# Single substitutions in a minibinder against a DsrE family protein

The target was a DsrE family protein from Pasteurellaceae. Its binding site comprised two helices and neighbouring loops, with hydrophobic, polar and charged side chains. All structures and binding effects described here were predicted computationally, and none was measured.

Target sequence: MQKILFILNDSPYGGEKTFNGLRFAINLQEDHGKEVDIKLFCFSDSILSGLAGQNPNEGSNVQQLMDILIAQGAEVKLCTSCVKARGLLDAKLIDGVTLGTLDDVSDWTLWADKVISF

Starting minibinder, 82 residues: DEEELKEKLKRRAKKLLAALHKNASEYASSPEEFDESFEFYKDYFLRWARSQDVSPESIEEIEEYMEELREEYLELFEEEQQ

In silico complex, binder last:
Amino acid sequence: MQKILFILNDSPYGGEKTFNGLRFAINLQEDHGKEVDIKLFCFSDSILSGLAGQNPNEGSNVQQLMDILIAQGAEVKLCTSCVKARGLLDAKLIDGVTLGTLDDVSDWTLWADKVISF
Amino acid sequence: DEEELKEKLKRRAKKLLAALHKNASEYASSPEEFDESFEFYKDYFLRWARSQDVSPESIEEIEEYMEELREEYLELFEEEQQ
Repeated sequence: MQKILFILNDSPYGGEKTFNGLRFAINLQEDHGKEVDIKLFCFSDSILSGLAGQNPNEGSNVQQLMDILIAQGAEVKLCTSCVKARGLLDAKLIDGVTLGTLDDVSDWTLWADKVISF
Repeated sequence: DEEELKEKLKRRAKKLLAALHKNASEYASSPEEFDESFEFYKDYFLRWARSQDVSPESIEEIEEYMEELREEYLELFEEEQQ
């Protein structure tokens, strides 16, 4: 069992980093699902990936990728202070997404065999 | 055992489709967008499910279950639009 922490930093839209991070995590679960245990932590603007109600006019819907990843068994946390700084404490989150702290990401970093940042 | 894993996968599939329905009904959209998204969610879920220790027969049962849930959710859209 490989324990892998994904850290996202960039906005879910307007660039490809979050998209690539999410689809790589999904592909690991798809091809190696018995061999990987994935946790995802979102910092900065990447916390927008965890909001409910995403419906872009064009391009990939990041909420759909998040839904899939969670259904595959990944645990997802959004940086609480990042959410707070953006005035989003009252925003609805995707089902299965929770708020987390630096203590959580520290614990997850020590838990992980690999840490991959996008 | 395989039967227990199959039931776990069915529960995860139901949870996934409930999330799709909730997003479609609360924030989007239309039965058409739900239906397009359903195929995307089903394809990715089944690809992952095939990586688990379940038989091809169990995969077929899970897919049938997801199609049943699809029909149930489409009926809910019709009720919500009345």

The binder engaged the site mainly through its first two helices, which met the target helix carrying Gln64, Asp67, Ile68 and Ala71. Each mutant was made from, and compared with, the working design, meaning the best design up to that point.

## 1. Tyr41Leu

Tyr41Leu, in binder helix 2, lowered predicted affinity. The tyrosine had rested against target Gln64 and Asp67 and hydrogen-bonded to the latter. Leucine touched target Gln64 and Ile68 but lost Asp67, suggesting that hydrophobic contact could not replace the bond to the carboxylate.

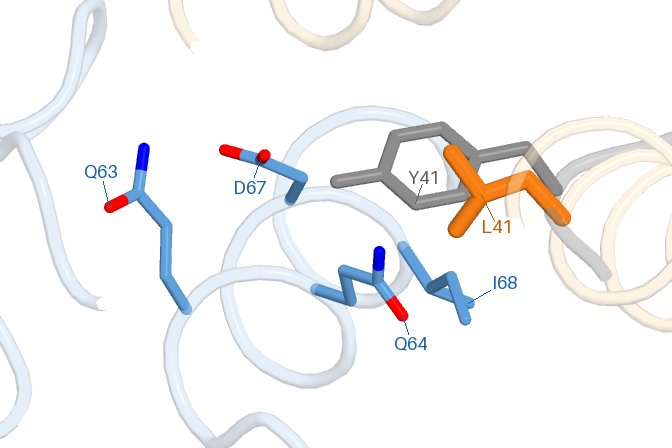
Binder Tyr41Leu beside target Gln64, Asp67 and Ile68, with the old side chain gray, the new one orange and target residues blue. Only one of the repeated predictions is pictured each time, with dashes for its possible hydrogen bonds; the discussion ignores those that don't recur across predictions.

## 2. Lys22Phe

The helix 1 mutant Lys22Phe was predicted to bind more weakly. Lysine had formed a salt bridge with Asp95 in a target loop, and the mutant could not be placed reliably. Removing the positive charge was a likely cause.

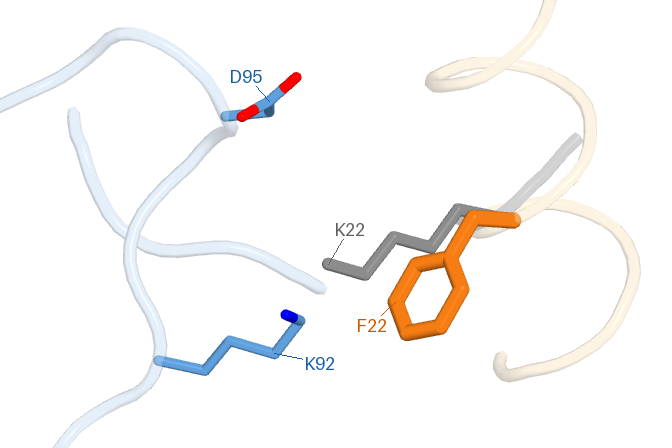
Binder Lys22Phe with target Lys92 and Asp95.

## 3. Tyr41Phe

With Tyr41Phe in helix 2, the predicted effect was strongly negative. Phenylalanine kept the ring but lacked the hydroxyl that had bonded to target Asp67, and no dependable binding mode emerged. Together with the leucine result, this pointed to the hydroxyl as important, although the contacts did not explain why phenylalanine fared worse.

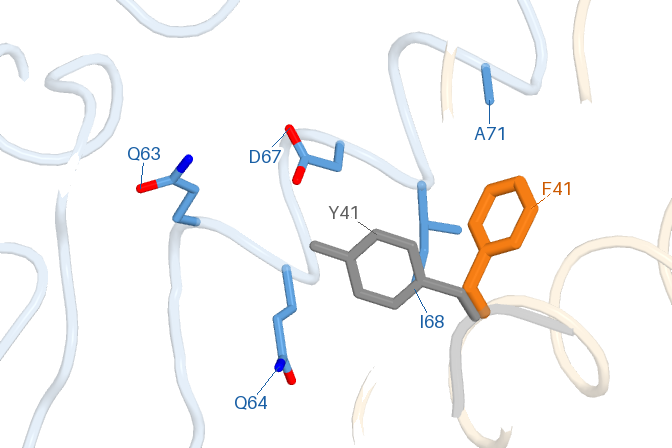
Binder Tyr41Phe, laid onto the earlier design's pose, with target Gln64, Asp67 and Ile68.

## 4. Tyr27Asn

Tyr27Asn, in helix 1, was expected to enhance affinity and became the working design. Tyrosine had lain against target loop residues Ala52 and Gly53, whereas asparagine met Asn55. A compact amide may have suited this polar part of the loop better than a bulky ring. The gain came even though binder Asn23 lost its hydrogen bond to the backbone of target Gly53.

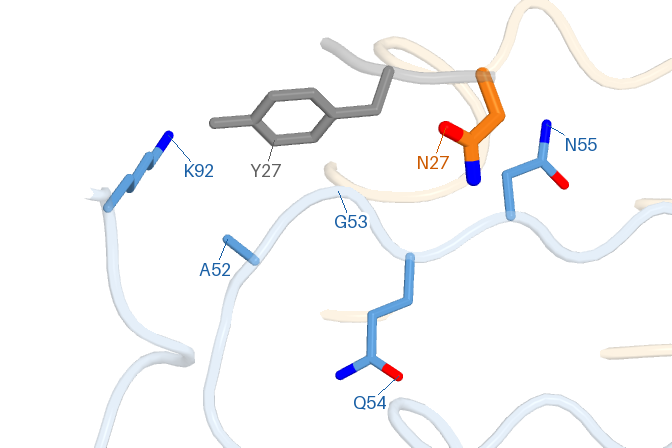
Binder Tyr27Asn with target Ala52, Gly53 and Asn55.

## 5. Asn23Val

Predicted affinity was much lower for Asn23Val, in helix 1. In the working design, the asparagine hydrogen-bonded to target Gln63 and Asp67; with valine, the binder's placement became uncertain. A nonpolar, β-branched side chain was probably a poor match for these polar neighbours, in chemistry or in shape.

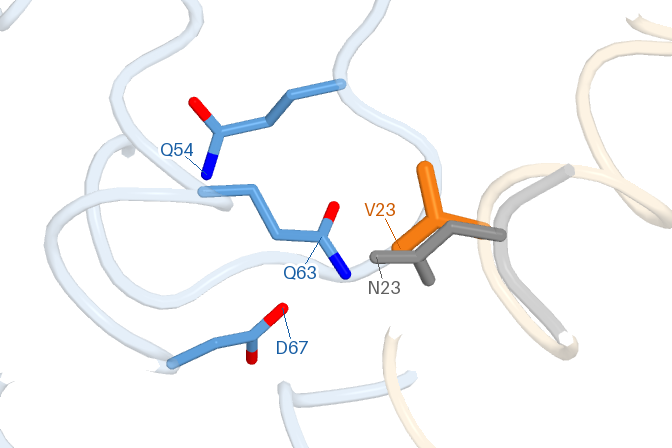
Binder Asn23Val with target Gln54, Gln63 and Asp67.

## 6. Ser37His

The Ser37His mutant, altered in helix 2, was expected to be a weaker binder. Histidine preserved serine's hydrogen bond to target Gln64 and added packing against the same residue. The contacts therefore did not account for the decline, though the larger ring may have been harder to accommodate.

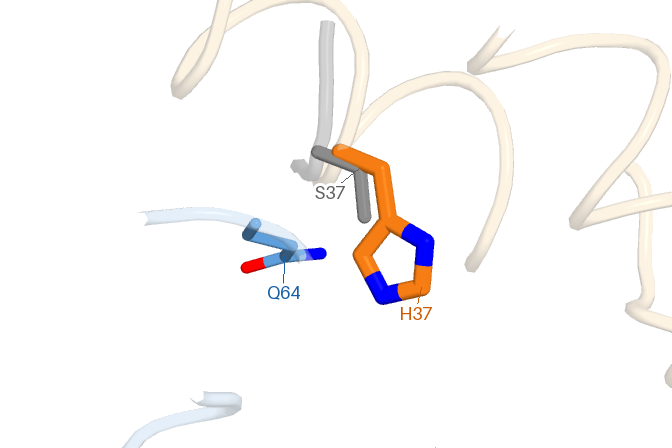
Binder Ser37His with target Gln64.

## 7. Ala19Arg

Ala19Arg, in helix 1, had a negative predicted effect. Alanine had only grazed target Asp67. Arginine lay against target Asp67 and Asp95, forming a salt bridge with the first and a hydrogen bond to the backbone of the second. Meanwhile, binder Arg12 lost its bond to the backbone of target Gln72, so fitting the long side chain may have disturbed the surrounding interface.

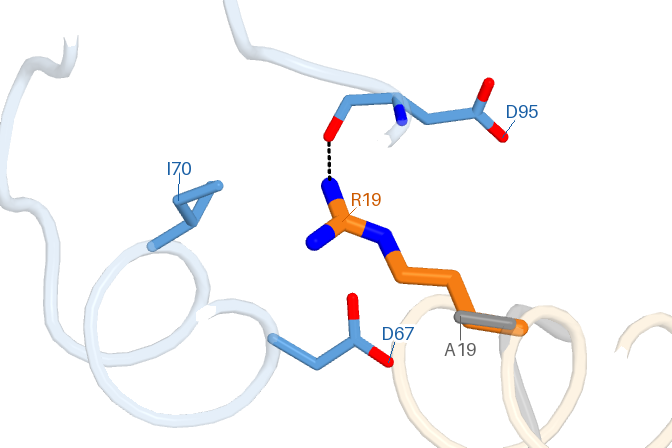
Binder Ala19Arg with target Asp67, Ile70 and Asp95.

## 8. Leu16Ile

The helix 1 substitution Leu16Ile was expected to reduce affinity sharply. Leucine had sat against target Asp67 and Ala71, while the mutant yielded no trustworthy complex. Because the two residues are isomers, shape was the likely issue: isoleucine branches closer to the backbone, which alters packing and is less favorable in a helix.

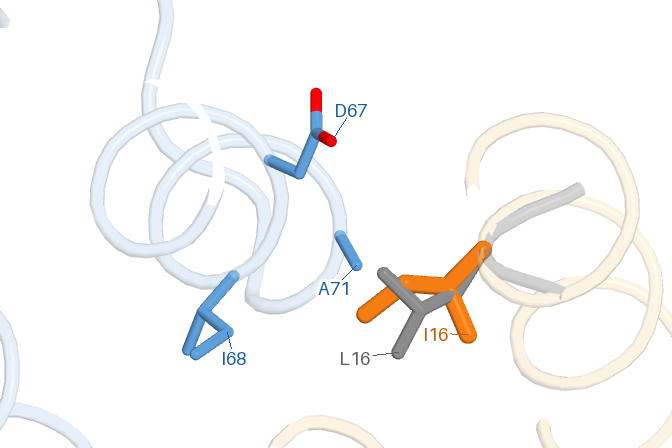
Binder Leu16Ile with target Asp67, Ile68 and Ala71.

## 9. Asn27Ser

With Asn27Ser in helix 1, the binder was predicted to bind more weakly. Serine, like asparagine, contacted target Asn55, so no lost partner explained the difference. The longer amide may simply have fitted the loop more closely.

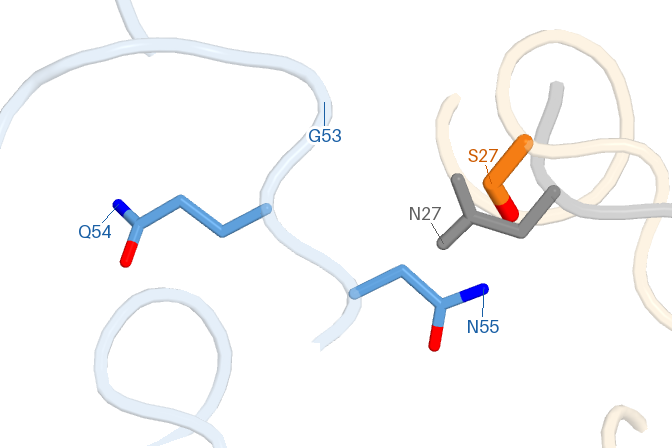
Binder Asn27Ser with target Gly53, Gln54 and Asn55.

## 10. Tyr41Phe

Tyr41Phe, now made in the working design carrying Asn27, again gave far lower predicted affinity. Without the hydroxyl that bonded to target Asp67, the binder once more lacked a well-defined position. The substitution in helix 1 had apparently not eased the dependence on this helix 2 tyrosine.

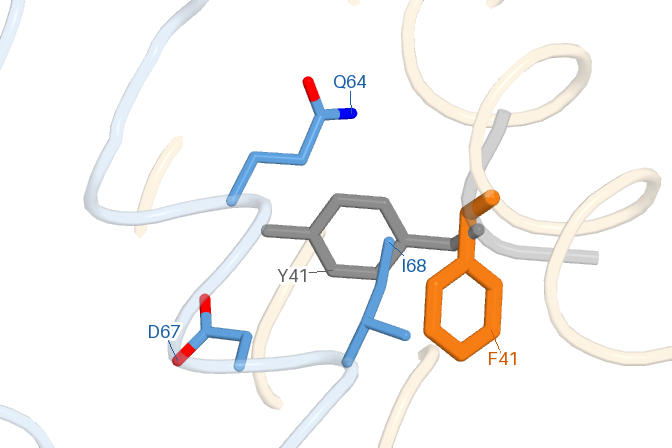
Binder Tyr41Phe with target Gln64, Asp67 and Ile68.

## 11. Asn27Ala

The predicted effect of Asn27Ala, in helix 1, was negative. Alanine scarcely reached target Asn55, against which asparagine had packed, and a salt bridge between binder Glu26 and target Lys92 was lost. With both serine and alanine falling short, asparagine's advantage over tyrosine seemed to involve more than reduced bulk.

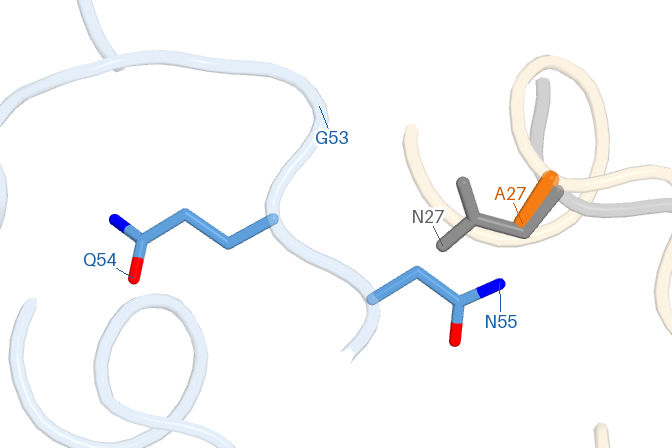
Binder Asn27Ala with target Gly53, Gln54 and Asn55.

## 12. Tyr44His

The helix 2 mutant Tyr44His was predicted to bind much more tightly and became the working design, with Asn27 retained. Tyrosine had packed against target Ile26, Glu30 and Ile68. Histidine gave up Ile26, kept the other contacts and hydrogen-bonded to Glu30, while its backbone bonded to target Gln72.

Elsewhere, binder Trp48 gained a hydrogen bond to the backbone of target Gln72 as binder Arg12 lost its own, and binder Arg47 lost its salt bridge with target Glu30. The smaller, polar ring plausibly let helix 2 settle into an arrangement that outweighed these losses.

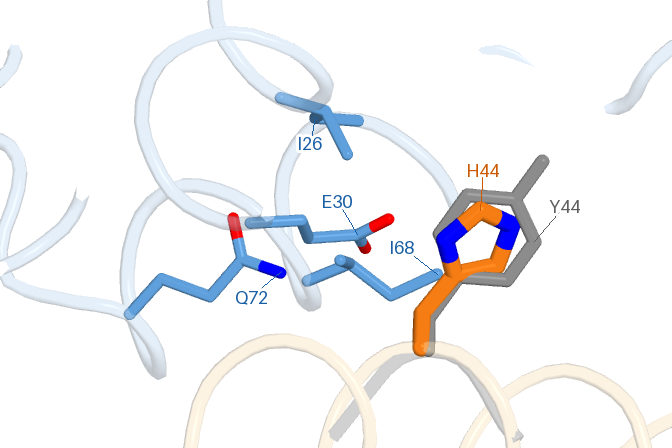
Binder Tyr44His with target Ile26, Glu30, Ile68 and Gln72.

## 13. Leu16Tyr

Leu16Tyr, in helix 1, was expected to give a far weaker binder. Tyrosine kept leucine's contact with target Ala71, exchanged Asp67 for Ile68 and hydrogen-bonded to Gln72. However, binder Asn23 lost its bonds to target Gln63 and Asp67, and binder His44 lost its backbone bond to target Gln72. As with isoleucine, the site appeared to prefer leucine's shape.

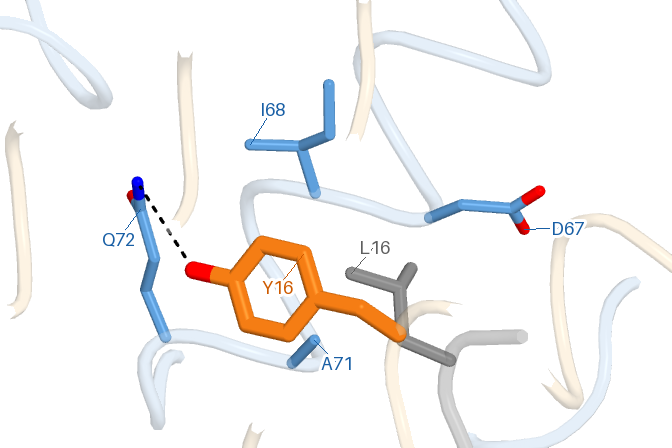
Binder Leu16Tyr with target Asp67, Ile68, Ala71 and Gln72.

## 14. Gln81Lys

Gln81Lys, near the end of binder helix 3, left predicted affinity about the same and was not carried forward. Neither side chain made persistent contact with the target, which probably explained why the added charge mattered little.

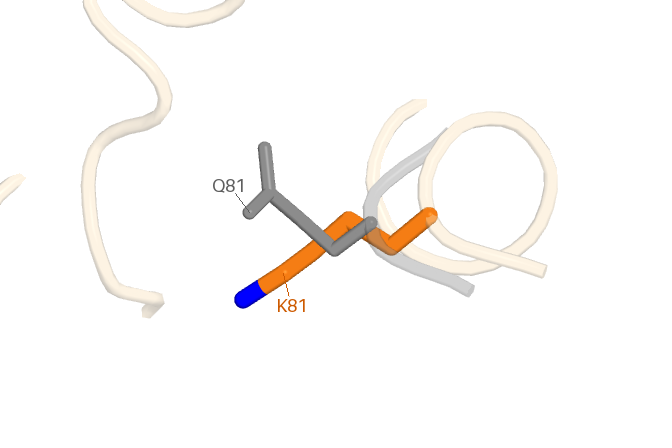
Binder Gln81Lys, with no target residue close enough to be drawn.

## 15. Glu26Val

The predicted effect of Glu26Val, in helix 1, was roughly neutral, and the working design kept glutamate. Marginal contact with target Lys92 gave way to marginal contact with target Gly53. Binder Asn23 also lost its hydrogen bonds to target Gln63 and Asp67, suggesting that loss of those bonds alone did not explain the large declines with Asn23Val and Leu16Tyr.

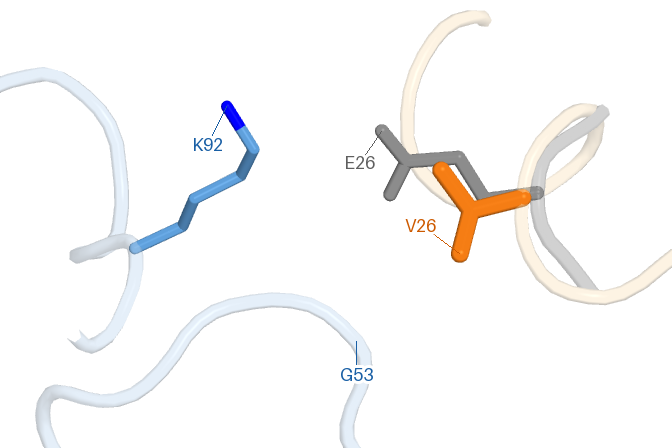
Binder Glu26Val with target Gly53 and Lys92.

## 16. Ala19Phe

Ala19Phe, in helix 1, was expected to reduce affinity. Where alanine had only brushed target Asp67, phenylalanine pressed against both Asp67 and Asp95. Covering carboxylates with a nonpolar ring can be costly, but since arginine had also lowered predicted affinity, excess size was the likelier shared cause.

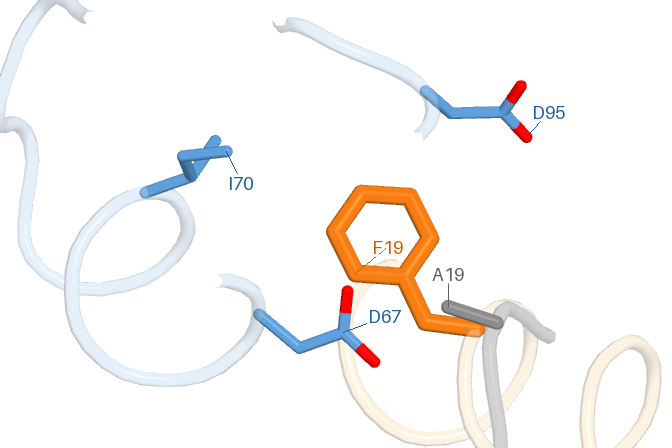
Binder Ala19Phe with target Asp67, Ile70 and Asp95.

## Final design and target preferences

The best design combined Tyr27Asn and Tyr44His. It was predicted to bind much more tightly than the starting minibinder, and its interface was modelled with confidence.

Final sequence: DEEELKEKLKRRAKKLLAALHKNASENASSPEEFDESFEFYKDHFLRWARSQDVSPESIEEIEEYMEELREEYLELFEEEQQ

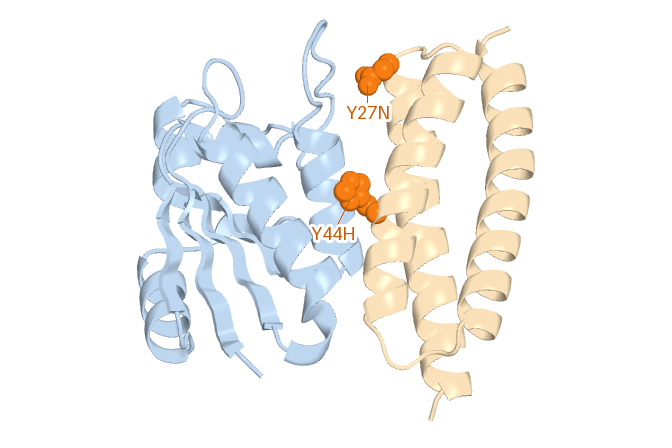
The final complex, with the target pale blue, the binder pale orange and the side chains that differ from the start as orange spheres.

On binder helix 2, the predictions favored Tyr41, whose hydroxyl bonded to target Asp67, and His44, a compact polar ring beside target Glu30 and Ile68. On helix 1, they favored leucine at position 16, against target Ala71; amides at 23 and 27, facing target Gln63 and Asn55 respectively; and a positive charge at 22, opposite target Asp95.

Other contacts were never tested by substitution. Binder Phe40 covered target Leu65 and Ile68, binder Trp48 lay against target Gln29 and Gln72, and binder Asp53 formed a salt bridge with target Lys34.

The predictions disfavored removing the hydroxyl at binder position 41, reshaping Leu16, placing nonpolar residues at 22 or 23, shortening Asn27, and putting bulky residues in place of Ala19 or Ser37. Overall, they favored side chains matched to the site in size and polarity over those that merely added contacts.